# Fitting a nanobody to a streptococcal DUF1949 protein

A tyrosine on a helix of the target, a DUF1949 domain-containing protein from Streptococcus, meets side chains from both CDR1 and CDR2 of the starting nanobody. A nearby target loop adds a phenylalanine and neighbouring threonines to the site.

Target sequence, possibly a single domain: MANAVKNIGVVKVKEQEGISIIMSYAQYQEFANWRAEQGLEEFDTQFTTEVSTMVFVDKDCLEQTLASLIEFYHGKITVEKTYSRIVEIPIY

Starting nanobody: QVQLQESGGGLVQAGGSLRLSCVASGRTSGIIVFVWFRQAPGKERKFVAAIHDDGTYYAESVKGRFTISRDNAKNTVHLQMNSLKPEDTAVYYCHSYDSYYRANYWGKGTQVTVSS

In silico complex, binder last:
Amino acid sequence: MANAVKNIGVVKVKEQEGISIIMSYAQYQEFANWRAEQGLEEFDTQFTTEVSTMVFVDKDCLEQTLASLIEFYHGKITVEKTYSRIVEIPIY
Amino acid sequence: QVQLQESGGGLVQAGGSLRLSCVASGRTSGIIVFVWFRQAPGKERKFVAAIHDDGTYYAESVKGRFTISRDNAKNTVHLQMNSLKPEDTAVYYCHSYDSYYRANYWGKGTQVTVSS
Repeated sequence: MANAVKNIGVVKVKEQEGISIIMSYAQYQEFANWRAEQGLEEFDTQFTTEVSTMVFVDKDCLEQTLASLIEFYHGKITVEKTYSRIVEIPIY
Repeated sequence: QVQLQESGGGLVQAGGSLRLSCVASGRTSGIIVFVWFRQAPGKERKFVAAIHDDGTYYAESVKGRFTISRDNAKNTVHLQMNSLKPEDTAVYYCHSYDSYYRANYWGKGTQVTVSS
């Protein structure tokens, strides 16, 4: 059953866009609610004068996710695209 | 250079209280924020609470139960933890940021274990 074994190892390849988000501590306090609603994880979060973090968003959802973030903070949020990554998602 | 030392961790029954302390020593005049984090076994480090010049901030999971405070005269930050739950079990880390030297400092952590 070589093809069935290969299908067990088959992955879906998705391109994700990284976005950097710079927040005040007050904004970060509320960020967990937005992030959980979006199903996103934080990466490389830094706590300095401000709080900076990065999230990776499926490329086909990027515009919707950005619009949601901007609406959540009433347009008062700093966001920059960073870099893309490729993720492999197992298919069964 | 700043060193951070946590204390006050321990074993406590659910519903109990603990008070964590973080003492900053060295050149502390540039420190603008203290942050408590916690890390449960097998989990990533998570934000708990911060004390900044403009106020105090809390993760949703601890609001109303935990209180962060600062004694500037002693360069000490406290985390009062009330109504503790087993899910609060973690190593608690103190973090600070010095804006003058643009430097981050971390303590070695203190274990909090909440038994049911």

Numbering runs sequentially along each chain and follows no antibody scheme. All structures and binding outcomes here are predicted, not measured. Each variant is made from, and compared with, the best design so far, called the working design.

## CDR3 and CDR1 at the target's loop and helix

Q: Should the Y97L variant be considered a downgrade from the starting nanobody?

A: Yes, a large predicted downgrade. Binder Tyr97, in CDR3, rests against Thr48 in the target loop. With leucine, no reliable binding arrangement emerges, which suggests that a branched hydrocarbon cannot replace the broad aromatic ring.

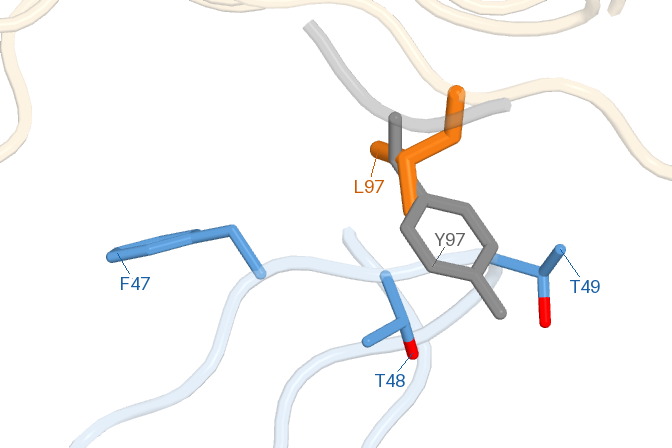
Y97L is shown near target Phe47, Thr48 and Thr49, with the old side chain gray, the new one orange and target residues blue. Throughout, dashed lines are the polar contacts of just the one model drawn; the text follows the consensus of the predictions, so the two can differ.

Q: Does V33R make the nanobody bind better?

A: No, predicted binding is far worse. Binder Val33, in CDR1, lies against Tyr25 on the target helix, and the arginine variant cannot be placed with confidence. A long, charged side chain probably fits poorly where a compact nonpolar one meets the ring.

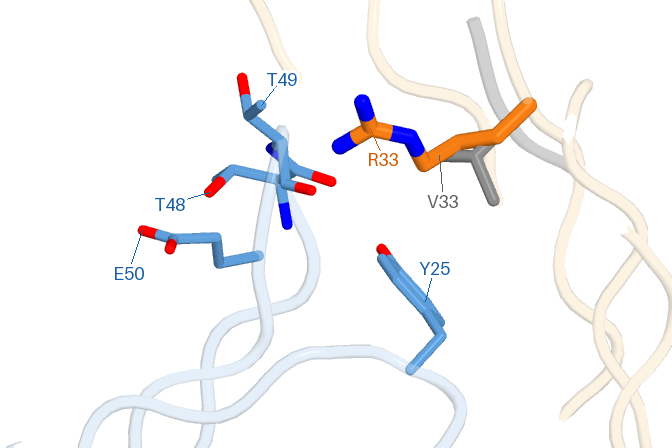
V33R is overlaid on the earlier pose, with target Tyr25, Thr48, Thr49 and Glu50.

Q: Does Y97N weaken or strengthen association with the target?

A: It weakens the modelled association. Binder Asn97 still contacts target Thr48, but its small amide probably offers less packing surface than tyrosine's ring.

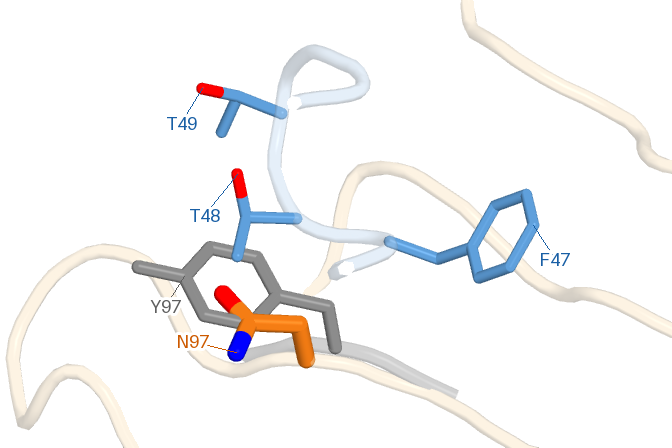
Y97N appears beside target Phe47, Thr48 and Thr49.

Q: True or false: the Y97E variant and the working design bind about equally?

A: False; the variant is predicted to bind far worse. Glutamate replaces the ring against target Thr48 with a flexible, negatively charged side chain, and no convincing complex results. Either the lost ring or the new charge could contribute.

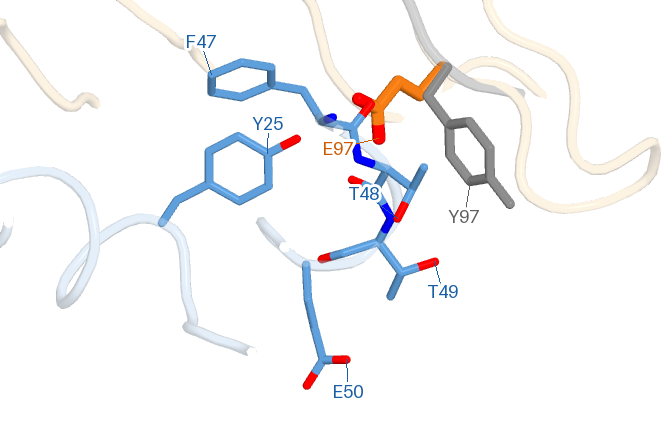
Y97E is overlaid on the earlier pose, near target Tyr25 and Phe47 through Glu50.

Q: Is Y97G a step down from the working design?

A: Yes, a steep one in the prediction. Glycine leaves no side chain to meet target Thr48, and the nanobody's placement becomes uncertain. Added flexibility in CDR3 may compound the loss.

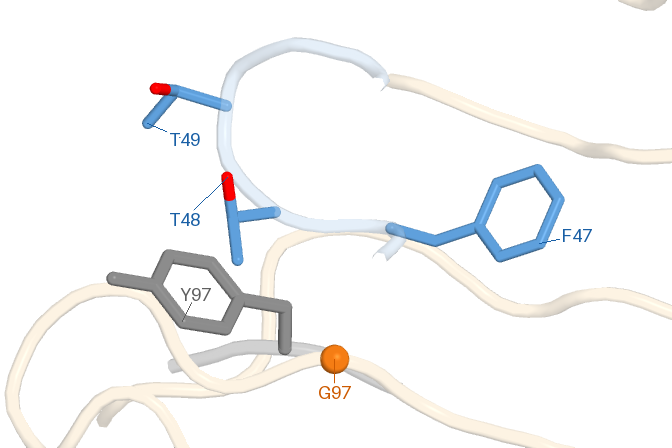
Y97G is shown with target Phe47, Thr48 and Thr49.

Q: Does I32T improve binding?

A: Yes, predicted binding goes up. In CDR1, binder Ile32 packs against target Thr49, whereas the smaller, more polar threonine only grazes it. Meanwhile, binder His52 gains a hydrogen bond to the backbone of target Thr49, so the benefit may come from letting the surrounding interface settle differently. I32T joins the working design.

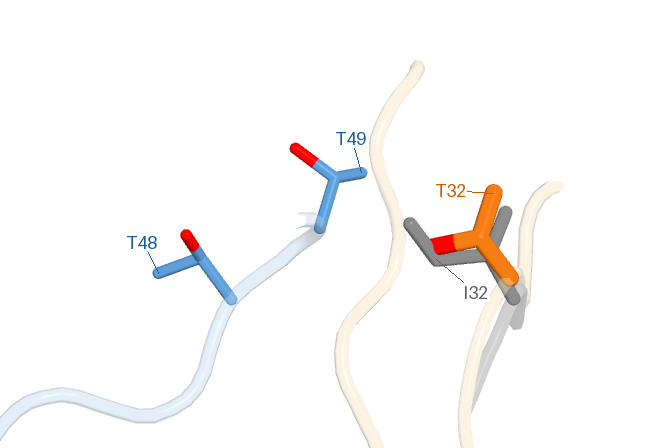
I32T appears beside target Thr48 and Thr49.

## CDR2 along the target helix

Q: Does Y58L loosen or tighten the nanobody's hold?

A: It is predicted to loosen it. Binder Tyr58 uses its backbone to hydrogen-bond with target Gln29, and leucine keeps that bond. This contact therefore does not explain the decline.

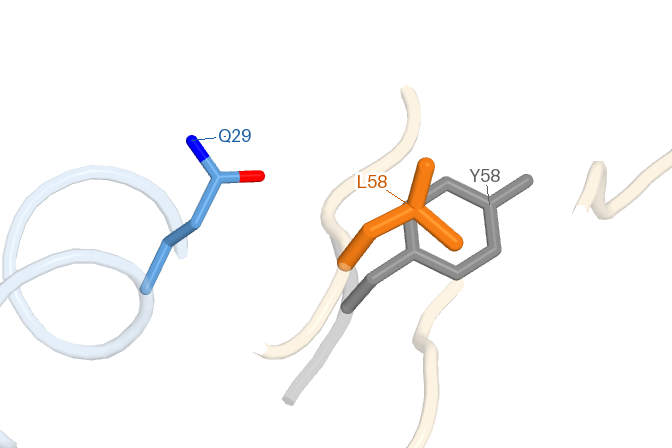
Y58L is shown with target Gln29.

Q: The Y57R variant binds about as well as the working design. True or false?

A: False; its computed binding is much poorer. Binder Tyr57 lies across target Tyr25, Ala26 and Gln29, while arginine yields no dependable pose. The ring probably covers this stretch of helix in a way that a flexible, charged chain cannot.

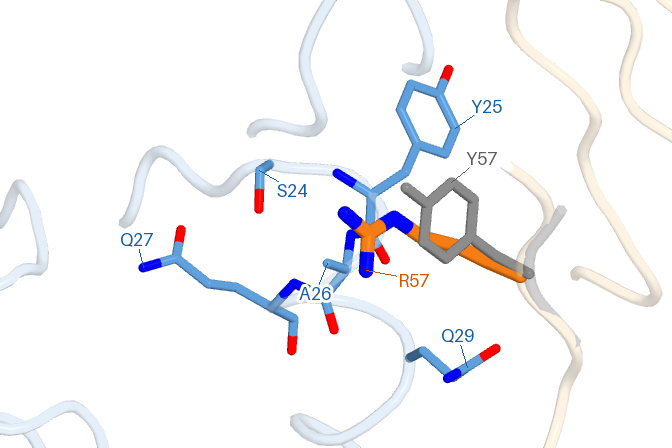
Y57R is overlaid on the earlier pose, with target Ser24, Tyr25, Ala26, Gln27 and Gln29.

Q: Should Y57G count as a downgrade?

A: Yes, the predicted loss is large. Glycine removes the side chain covering target Tyr25, Ala26 and Gln29, leaving the complex poorly defined. Taken with the arginine result, this suggests that the tyrosine's own packing matters.

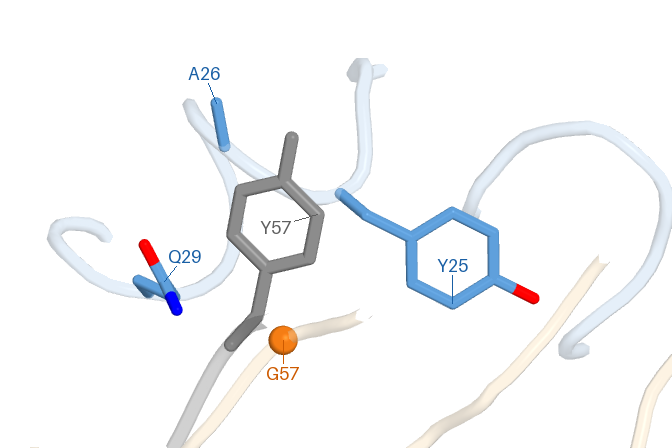
Y57G appears against target Tyr25, Ala26 and Gln29.

Q: Does Y58D help the nanobody bind?

A: No, it is expected to bind far worse. Without a trustworthy pose, the fate of the backbone bond to target Gln29 is unknown. Aspartate fares worse than leucine, perhaps because its charge or backbone preferences disturb this part of CDR2.

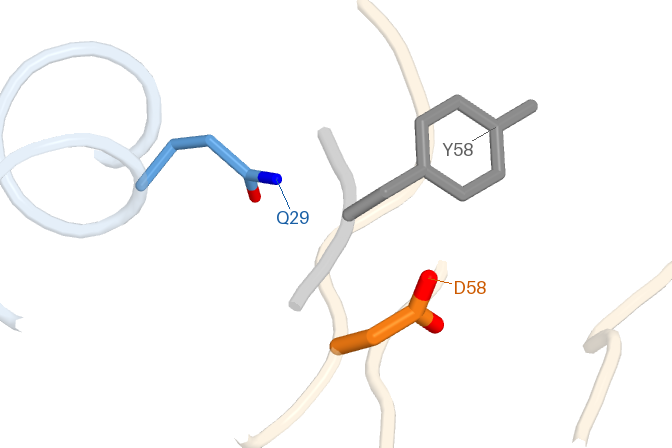
Y58D is shown beside target Gln29.

## Across the CDRs, between loop and helix

Q: With Thr32 now in the binder, does Y97L weaken or strengthen association?

A: It greatly weakens the predicted association. In this working design, binder Tyr97 reaches both Thr48 and Thr49 of the target. Leucine again gives no reliable placement, so the CDR1 mutation does not appear to make the ring dispensable.

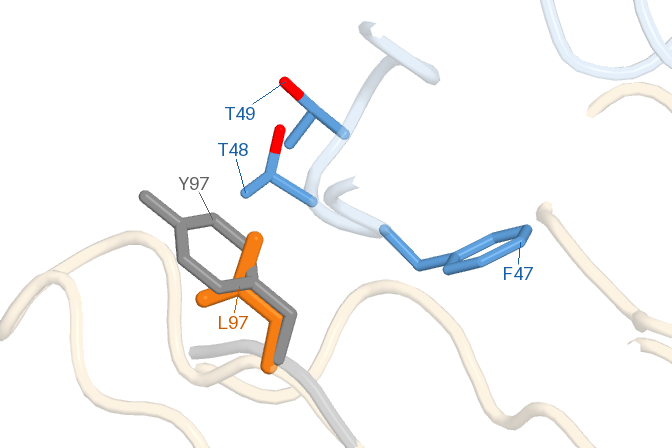
Y97L is overlaid on the earlier pose, beside target Phe47, Thr48 and Thr49.

Q: True or false: Y97H leaves binding about where it is?

A: False; modelled binding is worse. Binder His97 keeps the contact with target Thr48 but loses the one with Thr49. Its smaller, more polar ring seems to cover only part of the surface that tyrosine spans.

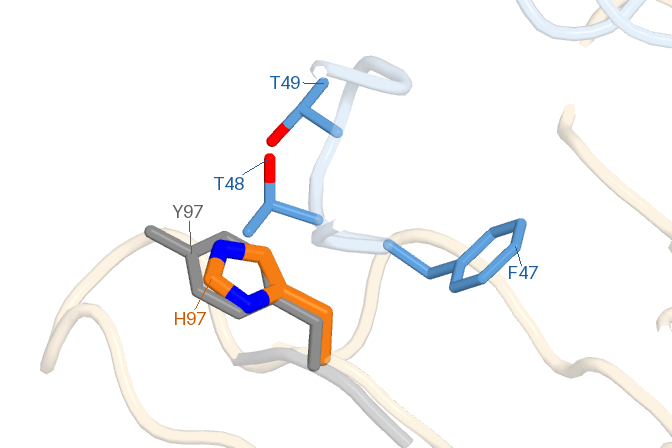
Y97H appears with target Phe47, Thr48 and Thr49.

Q: Is the Y58S variant a downgrade from the working design?

A: Yes, predicted binding falls. Serine, like leucine, preserves the backbone hydrogen bond to target Gln29. Tyrosine may help support the nanobody's own shape here, although the interface contacts cannot establish that.

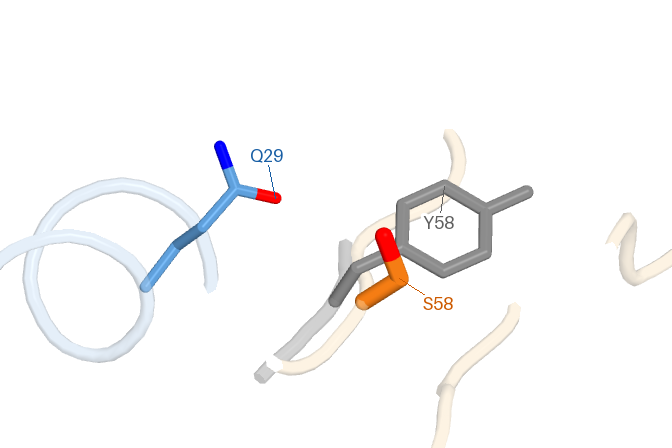
Y58S is shown near target Gln29.

Q: Does T32S make binding stronger?

A: No, computed binding stays about the same. Serine retains threonine's hydroxyl but lacks its methyl group, and both only brush target Thr49. The methyl appears to add little in this setting. The working design keeps Thr32.

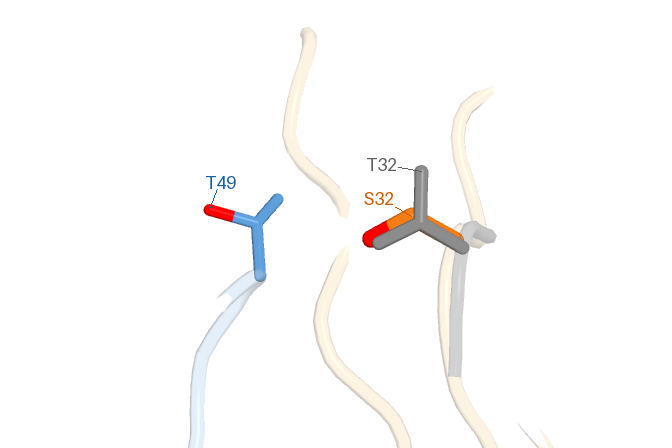
T32S appears beside target Thr49.

Q: Does Y97M weaken or strengthen the nanobody's association with the target?

A: It sharply weakens the modelled association. Binder Tyr97 spans target Thr48 and Thr49, but with methionine there the nanobody's position is uncertain. Like leucine, this flexible nonpolar chain seems a poor substitute for the flat ring and its polar hydroxyl.

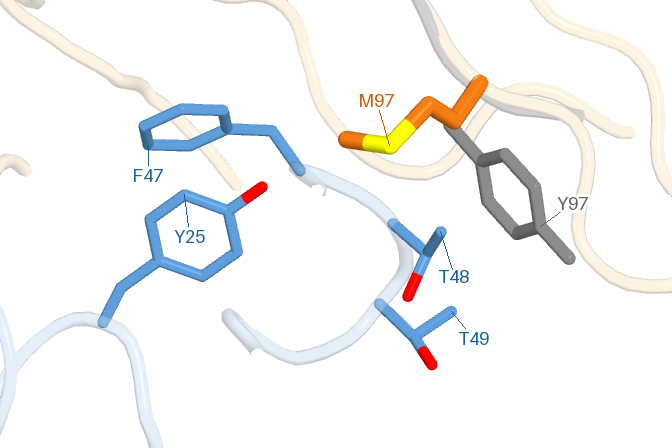
Y97M is overlaid on the earlier pose, with target Tyr25, Phe47, Thr48 and Thr49.

Q: The H52N variant and the working design bind about equally. True or false?

A: False; the variant is predicted to bind far better. Binder His52, in CDR2, sits against target Tyr25 and hydrogen-bonds to the backbone of target Thr49. Asparagine gives up that bond and only lightly touches Tyr25, so its own contacts do not explain the gain.

The smaller side chain may let its neighbours fit better. In the resulting complex, binder Val35 contacts target Tyr25, binder Thr32 packs against and hydrogen-bonds to target Thr49, and binder Lys63 forms a salt bridge with target Glu30. H52N is kept.

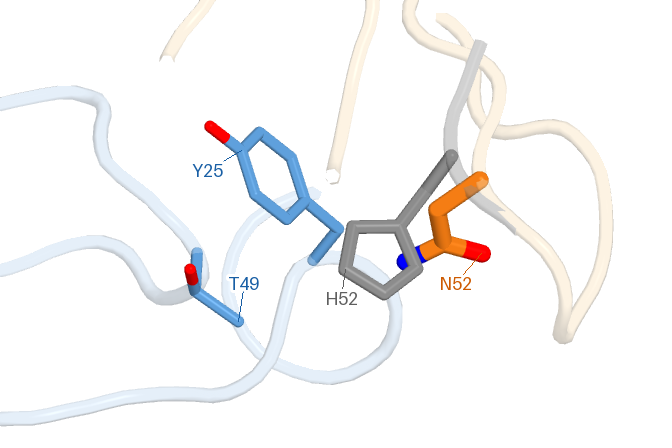
H52N is shown with target Tyr25 and Thr49.

## The whole interface

The best design overall is I32T/H52N, with a confidently modelled interface and far better predicted binding than the starting nanobody.

Final sequence: QVQLQESGGGLVQAGGSLRLSCVASGRTSGITVFVWFRQAPGKERKFVAAINDDGTYYAESVKGRFTISRDNAKNTVHLQMNSLKPEDTAVYYCHSYDSYYRANYWGKGTQVTVSS

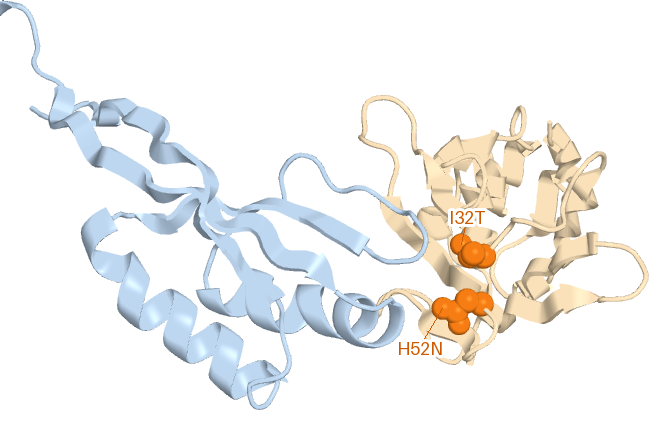
The final complex shows the target in pale blue and the binder in pale orange, with the I32T/H52N side chains as orange spheres.

At the target helix, the predictions favor nonpolar and aromatic surfaces around Tyr25, supplied by binder Val33, Val35, Phe47, Ala50 and Tyr57. Binder Tyr58 bonds through its backbone to target Gln29 and is preferred over leucine, serine or aspartate. The positive charge of binder Lys63 complements target Glu30.

At the loop, target Phe47 meets the binder's framework rings Phe37 and Phe47, and its backbone hydrogen-bonds with binder His95, although no mutation tests these contacts. Against target Thr48, tyrosine at binder position 97 outperforms every replacement tried.

The predictions thus favor keeping the binder's tyrosines at 57, 58 and 97, with a small hydroxyl-bearing residue at 32 and asparagine rather than histidine at 52. They argue against arginine at 33 or 57, aspartate at 58, glycine at 57 or 97, and glutamate or nonpolar chains such as leucine and methionine at 97.